# Fitting a nanobody to a BolA-like protein

A protein surface that mixes charged, polar and greasy groups poses a chemical problem: a binder must cover the greasy parts while replacing the hydrogen bonds that polar groups lose when water leaves. Here the surface belongs to a BolA-like protein from Trypanosomatidae, and the binder is a 122-residue nanobody. All structures and shifts in binding below are computed from modelled interfaces, not measured.

Target sequence: MSSIQNTIVSRIHEAFQPAELEVTEISAEEAKYNVRIVSAAFADVPLIQRHRMVNDLFGEELRSGTIHALSISAKPPPS

Starting nanobody: QVQLVESGGGLVQAGASLRLSCAASGSSIDSDDAQFGWYRQAPGKQRELVAAISSGGSSTNYADSVKGRFTISRDRAKNMVYLQMNSLKPEDTAVYYCNFELRRGKLARYSWGQGTQVTVSS

Co-folded model of the target and the binder:
């Protein structure tokens, strides 16, 4: 697992304590990643705000290009 | 989808032992590409890896702070993962989470249980 992938996992885990997390390294060379997050933190949270919450964790990396693209699926657990 | 349920936590005095159990269910829990682990999180701290074991049981890994005191094991027939915790210290106080990791190609999938509290008093 790449150092960047480990960073993505660790920060999401800390911030959202997800029941389920899926990380796909689309391209390490292009620094493109996809995350699928299932967390109670997203209950009653509008989709736009969920994406903002996740993007804010990686603001520096997105700005610097350490993460070039981050595709996000953020959902609450099934009720 | 993998479901993980922890049990065995409690309040004990320093120097005591506890055994945590994790019941695992779901597809792919016996995959050669799978790993189980225990994480812990103390109040105000980041969640940290404590111990990990491959699905087949041949490979283990421990945080330096628990080496020699904690042992991870897996009973494949019963779909159980255990953490034997000996010589417990107040610093081991945390919520302990069972974890499942599956890696296939570019995909990594992680699941965590709801956690079990371990409190070690001096």
């Amino acid at each position: 697992m790449s150092s960047i992938q480990n960073t993505i996992v660790s920060r999401i885990h800390e911030a959202f304590q997800p029941a389920e997390l899926e990380v796909t390294e689309i391209s390490a060379e292009e620094a493109k990643y996809n995350v699928r997050i299932v967390s109670a933190a997203f209950a009653d949270v509008p989709l736009i705000q969920r994406h903002r919450m996740v993007n804010d964790l990686f603001g520096e990396e997105l700005r610097s290009g350490t993460i070039h693209a981050l595709s996000i699926s953020a959902k609450p657990p099934p009720s | 989808q993998v479901q993980l349920v922890e049990s065995g936590g409690g309040l004990v005095q320093a120097g005591a032992s506890l055994r945590l159990s994790c019941a695992a269910s779901g597809s792919s829990i016996d995959s050669d590409d799978a790993q189980f682990g225990w994480y812990r999180q103390a109040p105000g701290k980041q969640r940290e890896l404590v111990a990990a074991i491959s699905s087949g049981g041949s490979s283990t890994n421990y945080a330096d702070s628990v080496k020699g005191r904690f042992t991870i094991s897996r009973d494949r027939a019963k779909n159980m993962v255990y953490l034997q915790m000996n010589s417990l210290k107040p610093e081991d106080t945390a919520v302990y989470y069972c974890n499942f990791e599956l890696r296939r190609g570019k995909l990594a999938r992680y699941s965590w249980g709801q956690g079990t509290q371990v409190t070690v008093s001096s």

Numbering runs sequentially along each chain, without an antibody scheme. Each candidate is compared with the parent sequence, the best design so far. The starting nanobody has no reliably predicted position on the target.

## p.Tyr110Glu

Problem: Before I order p.Tyr110Glu, tell me: is it predicted to hurt binding?

Solution: Yes, predicted binding suffers. An acid replaces an aromatic ring in CDR3, the nanobody's third binding loop. Neither version docks convincingly, so contacts cannot explain the loss.

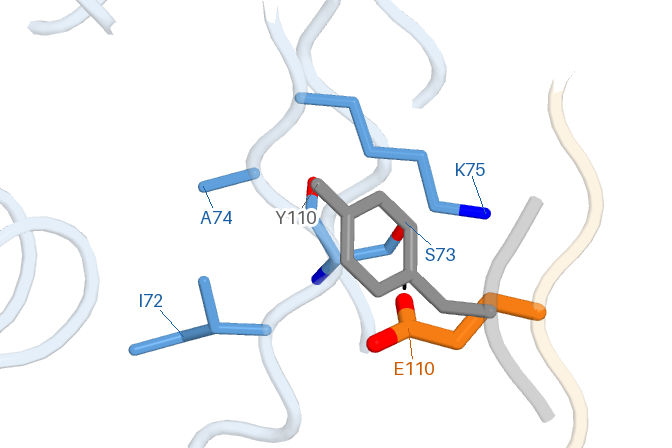
The p.Tyr110Glu change near target Ile72 to Lys75, with the parent laid onto the new pose, the old side chain gray, the new one orange and target residues blue. Only one of the repeated predictions is pictured each time, with dashes for its possible hydrogen bonds; the text goes by what most predictions agree on, which may be fewer bonds.

## p.Arg103Asp

Problem: Rank p.Arg103Asp against the parent sequence: which is predicted to bind more strongly?

Solution: The parent is. This change reverses a CDR3 charge, but both poses are too uncertain to identify a target partner for it.

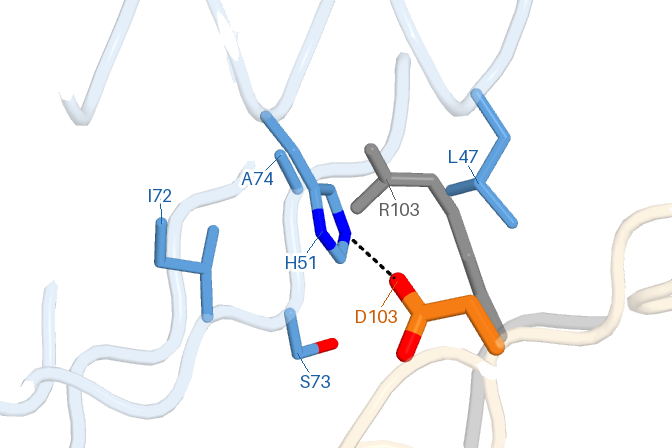
The p.Arg103Asp change near target Leu47, His51 and Ile72, with the parent laid onto the new pose.

## p.Lys106Ser and p.Arg109Glu

Problem: Do p.Lys106Ser and p.Arg109Glu improve predicted binding?

Solution: No, they make it worse. CDR3 loses two positive charges and gains a negative one, and the placement remains unresolved.

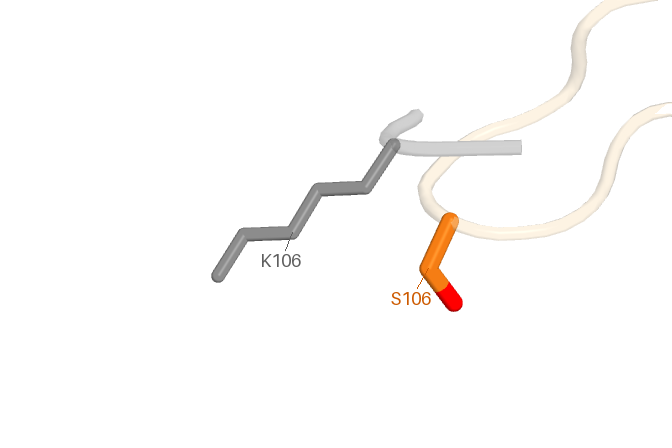
The p.Lys106Ser change, with the parent laid onto the new pose and no target residue close enough to draw.

## p.Arg109Lys and p.Ser111Gly

Problem: Can p.Arg109Lys with p.Ser111Gly be regarded as beneficial in the model?

Solution: No, the pair is predicted to be detrimental. Lysine preserves the charge and glycine allows CDR3 more flexibility, but no dependable interface emerges to explain the result.

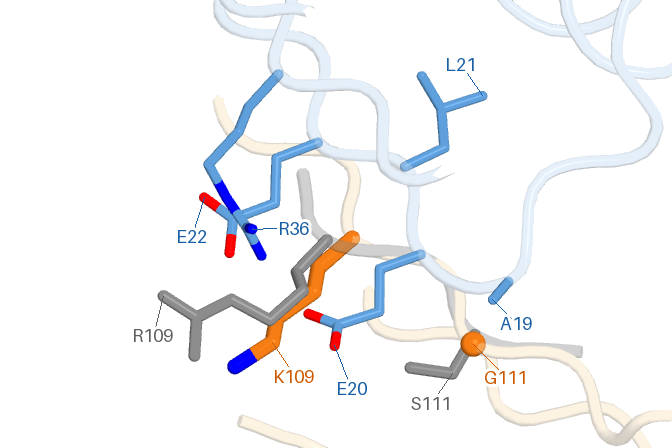
The p.Arg109Lys and p.Ser111Gly changes near target Ala19 to Glu22 and Arg36.

## p.Arg103Tyr and p.Tyr110Trp

Problem: Do p.Arg103Tyr and p.Tyr110Trp make a better predicted binder?

Solution: No, a worse one. Added aromatic surface in CDR3 does not settle the pose, so the cause is unclear. The starting nanobody remains the parent sequence.

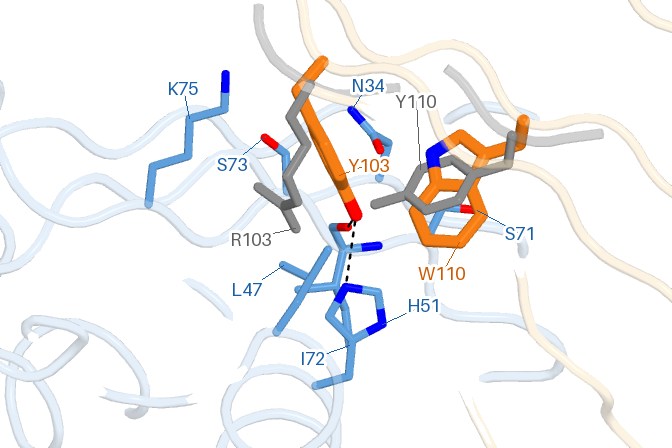
The p.Arg103Tyr and p.Tyr110Trp changes near target Leu47, His51 and Ile72, with the parent laid onto the new pose.

## p.Lys106Arg and p.Ala108Phe

Problem: May I ask whether p.Lys106Arg and p.Ala108Phe reduce the predicted hold on the target?

Solution: No, the modelled hold becomes far firmer, and both changes are carried forward. A well-defined pose appears. Binder Arg106 rests against target Glu25, and its backbone hydrogen-bonds to Gln5 and to the backbone of Glu25. Binder Phe108 packs against target Met1 and helical Val9, and pairs backbones with Val23.

CDR3 thus runs along a target strand like an extra strand of the sheet. The phenyl ring plausibly covers greasy surface beyond alanine's reach, although the credit belongs to the pair.

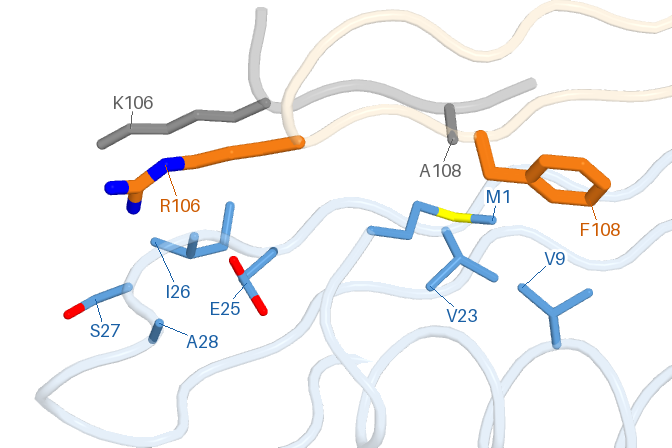
The p.Lys106Arg and p.Ala108Phe changes with target Met1, Val9, Val23 and Glu25.

## p.Ser111Ile

Problem: Before I order p.Ser111Ile, is it expected to hurt binding?

Solution: No, it is predicted to be essentially neutral and is not kept. Binder Ser111 only grazes target Ala19 and Glu20, while isoleucine packs against Glu20. A greasy group beside an acid probably earns little.

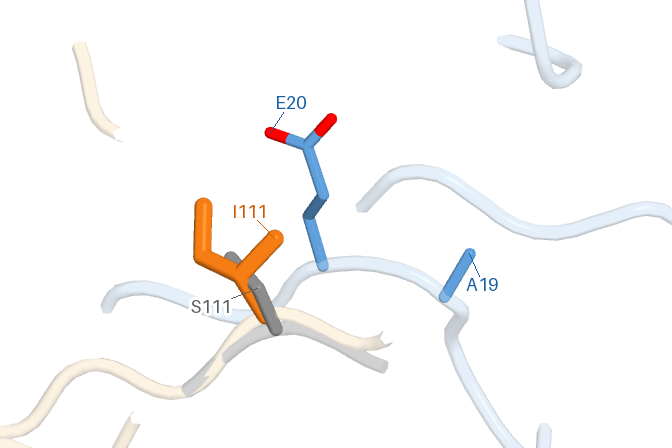
The p.Ser111Ile change beside target Ala19 and Glu20.

## p.Arg103Ile and p.Phe108Met

Problem: Rank p.Arg103Ile with p.Phe108Met against the parent sequence: which should bind more strongly?

Solution: The parent, by a wide predicted margin. Its Arg103 and Phe108 both lean on target Met1, and Phe108 also covers Val9. The candidate loses the defined pose altogether. Flexible methionine may be a poor substitute for a flat ring, but either change could be responsible.

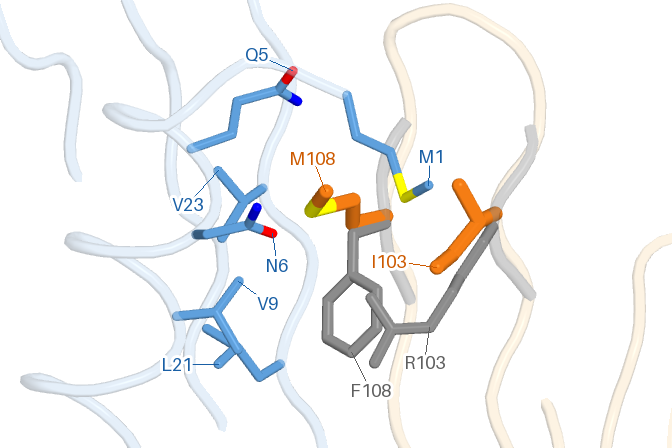
The p.Arg103Ile and p.Phe108Met changes near target Met1, Val9 and Val23.

## p.Phe108Val and p.Tyr110Arg

Problem: Do p.Phe108Val and p.Tyr110Arg improve computed binding?

Solution: No, they make it much worse, and the pose again becomes unreliable. In the parent, Tyr110 hydrogen-bonds to target His13, packs against Pro18 and Leu21, and pairs backbones with Leu21. Valine may fall short of the surface Phe108 covers, while arginine brings charge toward nonpolar residues. Their effects cannot be separated.

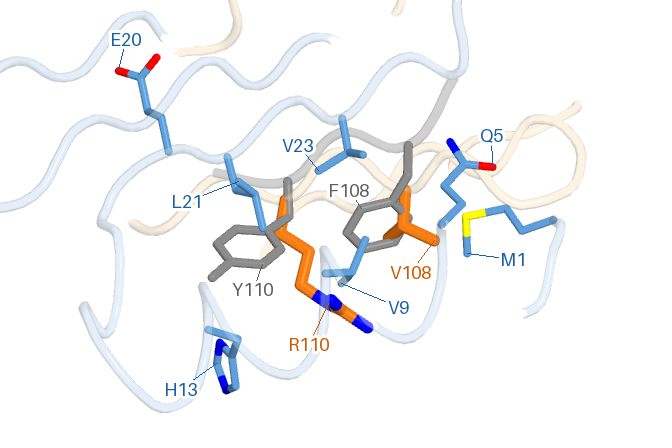
The p.Phe108Val and p.Tyr110Arg changes laid onto the parent's pose, near target Val9, His13 and Leu21.

## p.Arg106Tyr and p.Tyr110Phe

Problem: Can p.Arg106Tyr with p.Tyr110Phe be considered beneficial for modelled engagement?

Solution: No, the pair is predicted to be detrimental. Binder Tyr106 retains the backbone hydrogen bonds but stops packing against target Glu25. Binder Phe110 keeps its contacts with Leu21 but loses those with His13 and Pro18, while Phe108 gains packing against Leu21. Removing a positive charge beside Glu25 may contribute, though neither change is tested alone.

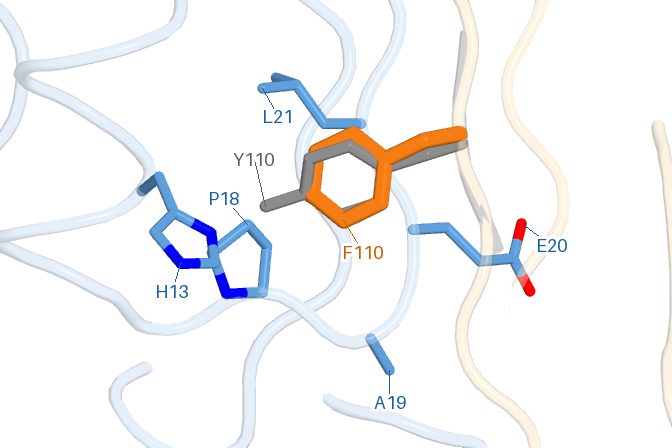
The p.Tyr110Phe change with target His13, Pro18 and Leu21.

## p.Gly105Ser

Problem: Does p.Gly105Ser make this a better binder in the model?

Solution: Yes, it does, and it joins the parent sequence. Glycine at this CDR3 position brushes target Met1, and serine also brushes Ser2 and Gln5. Such faint contacts hardly explain the gain; serine may instead steady the loop by restricting its backbone.

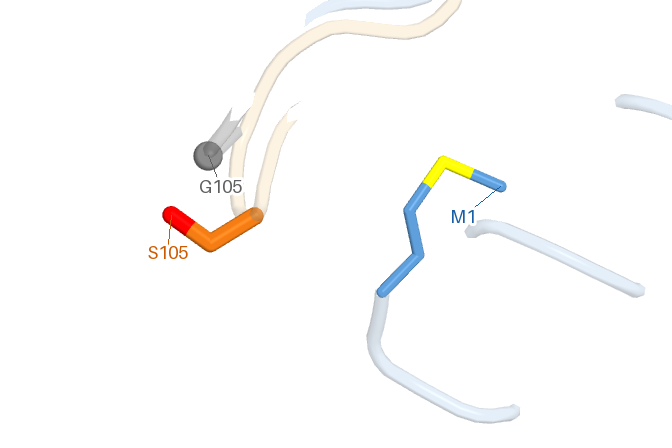
The p.Gly105Ser change near target Met1.

## p.Arg109Gln and p.Tyr110Ile

Problem: If you don't mind my asking, do p.Arg109Gln and p.Tyr110Ile reduce the predicted hold?

Solution: Yes, it is greatly reduced. Binder Arg109 forms a salt bridge with target Glu22, whereas neutral glutamine offers only a hydrogen bond and packing. Binder Ile110 stays on Leu21 but loses His13 and Pro18. New packing of binder Gln1 against target Glu20 does not compensate. The lost charge pair is a plausible cause, though not an isolated one.

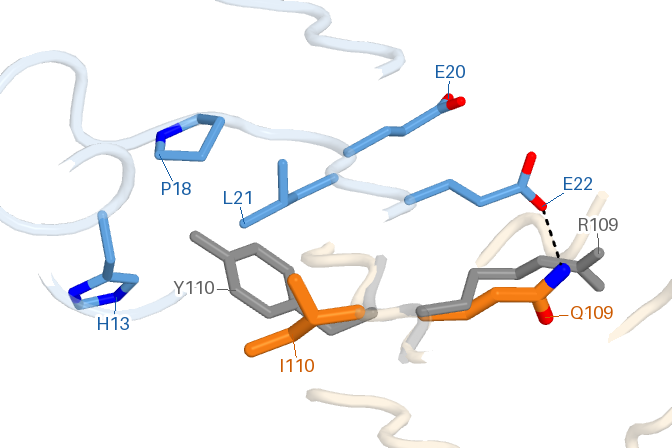
The p.Arg109Gln and p.Tyr110Ile changes with target His13, Pro18, Leu21 and Glu22.

## p.Arg103Tyr and p.Phe108Arg

Problem: Before I order p.Arg103Tyr with p.Phe108Arg, are they predicted to hurt binding?

Solution: Yes, predicted binding suffers badly. Binder Tyr103 still packs against target Met1. Binder Arg108 keeps Met1 and the Val23 backbone bond, but trades Val9 for packing and a hydrogen bond with Gln5.

The effects spread: binder Tyr110 leaves His13 and Pro18 for Val9, Trp112 meets His13, and Arg109 stops packing against Glu22. A charge at position 108 probably suits the greasy patch poorly, although position 103 may share the blame.

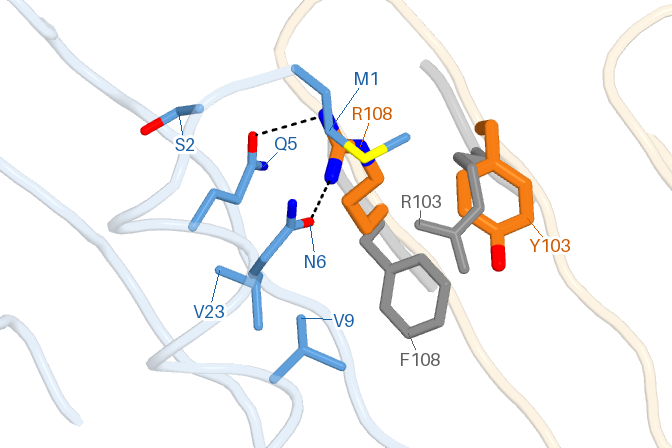
The p.Arg103Tyr and p.Phe108Arg changes with target Met1, Gln5, Val9 and Val23.

## p.Asp30Asn and p.Phe108Ile

Problem: Rank p.Asp30Asn with p.Phe108Ile against the parent sequence: which is expected to bind more strongly?

Solution: The parent appears far stronger in the model. Binder position 30, in CDR1, makes no lasting target contact in either form, so suspicion falls on Ile108. Yet it retains Met1, Val9 and the Val23 backbone bond, and adds Gln5. Binder Arg103 also gains a hydrogen bond to target Asn6, and Tyr110 reaches Val9. These contacts do not explain the loss; a branched side chain may simply fit less snugly than a ring.

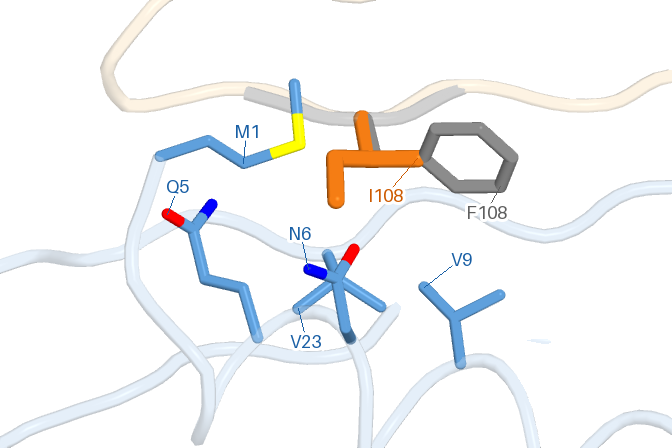
The p.Phe108Ile change with target Met1, Gln5, Asn6, Val9 and Val23.

## p.Leu107Ala

Problem: Does p.Leu107Ala improve predicted binding?

Solution: No, it makes it far worse. Binder Leu107 packs against target Glu22, while alanine merely skims Met1, Gln5, Val23 and Thr24. This single change suggests that leucine's bulk matters, perhaps by covering the nonpolar stem of the glutamate or supporting the loop's shape.

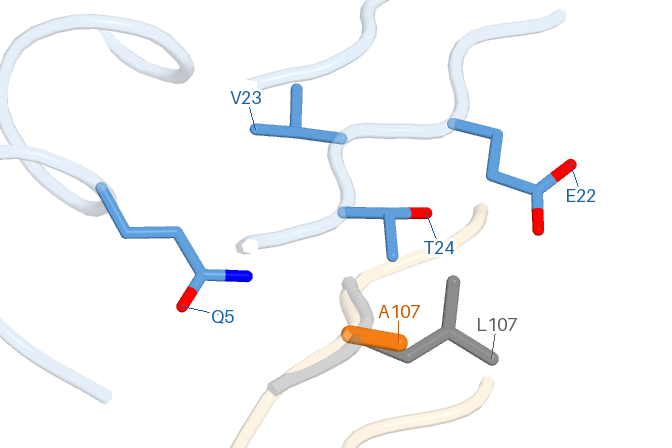
The p.Leu107Ala change with target Gln5, Glu22, Val23 and Thr24.

## p.Tyr110Ala

Problem: Can p.Tyr110Ala be regarded as beneficial for modelled engagement?

Solution: Yes, it is predicted to be beneficial, and it is kept. Alanine preserves the backbone bond with target Leu21 but gives up tyrosine's side-chain contacts with His13, Pro18 and Leu21. Binder Arg109 also stops packing against Glu22, though their salt bridge survives.

In exchange, the nanobody framework engages: Tyr39 packs against target His13, Arg47 hydrogen-bonds to it, and Gln41 hydrogen-bonds to Gln17. Removing the ring apparently lets the framework approach, which would also explain why still-bulky replacements bring no such gain.

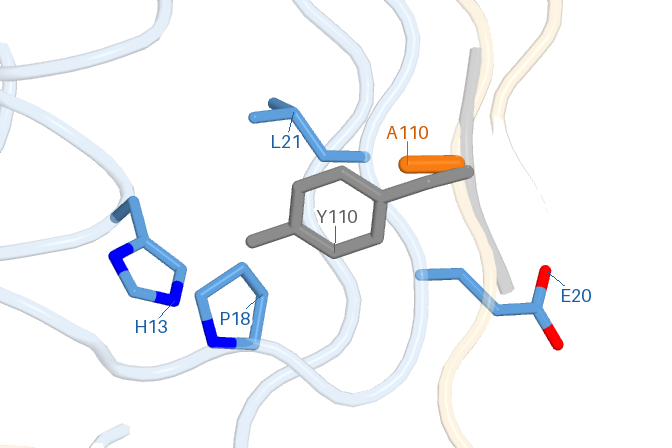
The p.Tyr110Ala change with target His13, Pro18, Glu20 and Leu21.

## What this target asks of a binder

The best design carries p.Gly105Ser, p.Lys106Arg, p.Ala108Phe and p.Tyr110Ala. It has a confidently modelled interface and is predicted to bind far better than the start.

Final nanobody: QVQLVESGGGLVQAGASLRLSCAASGSSIDSDDAQFGWYRQAPGKQRELVAAISSGGSSTNYADSVKGRFTISRDRAKNMVYLQMNSLKPEDTAVYYCNFELRRSRLFRASWGQGTQVTVSS

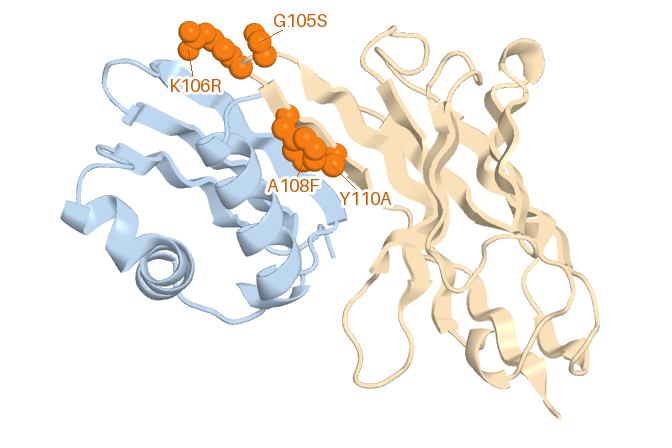
The final complex, with the target pale blue, the binder pale orange and the changed side chains as orange spheres.

The predictions favor a binder that extends the target's sheet, with the backbones of binder residues 106, 108, 110 and 112 bonded to target Glu25, Val23, Leu21 and Ala19, respectively.

Along that strand, they favor phenylalanine at 108 over target Met1, Val9 and Leu21, a bulky leucine at 107, and arginines at 106 and 109 for salt bridges with Glu25 and Glu22. Nearby, binder Arg103 rests against Met1, and serine is preferred to glycine at 105. A small residue at 110 appears to leave room for framework Tyr39, Gln41, Gln46, Arg47 and Trp112 to engage the target's His13 to Ala19 region.

The predictions argue against trimming Leu107, and against replacing Phe108 or the arginines, although those replacements are tested only in pairs. They also discourage keeping a side chain just because it makes contacts: Tyr110 bonds and packs against the target, yet the design is predicted to do better without it.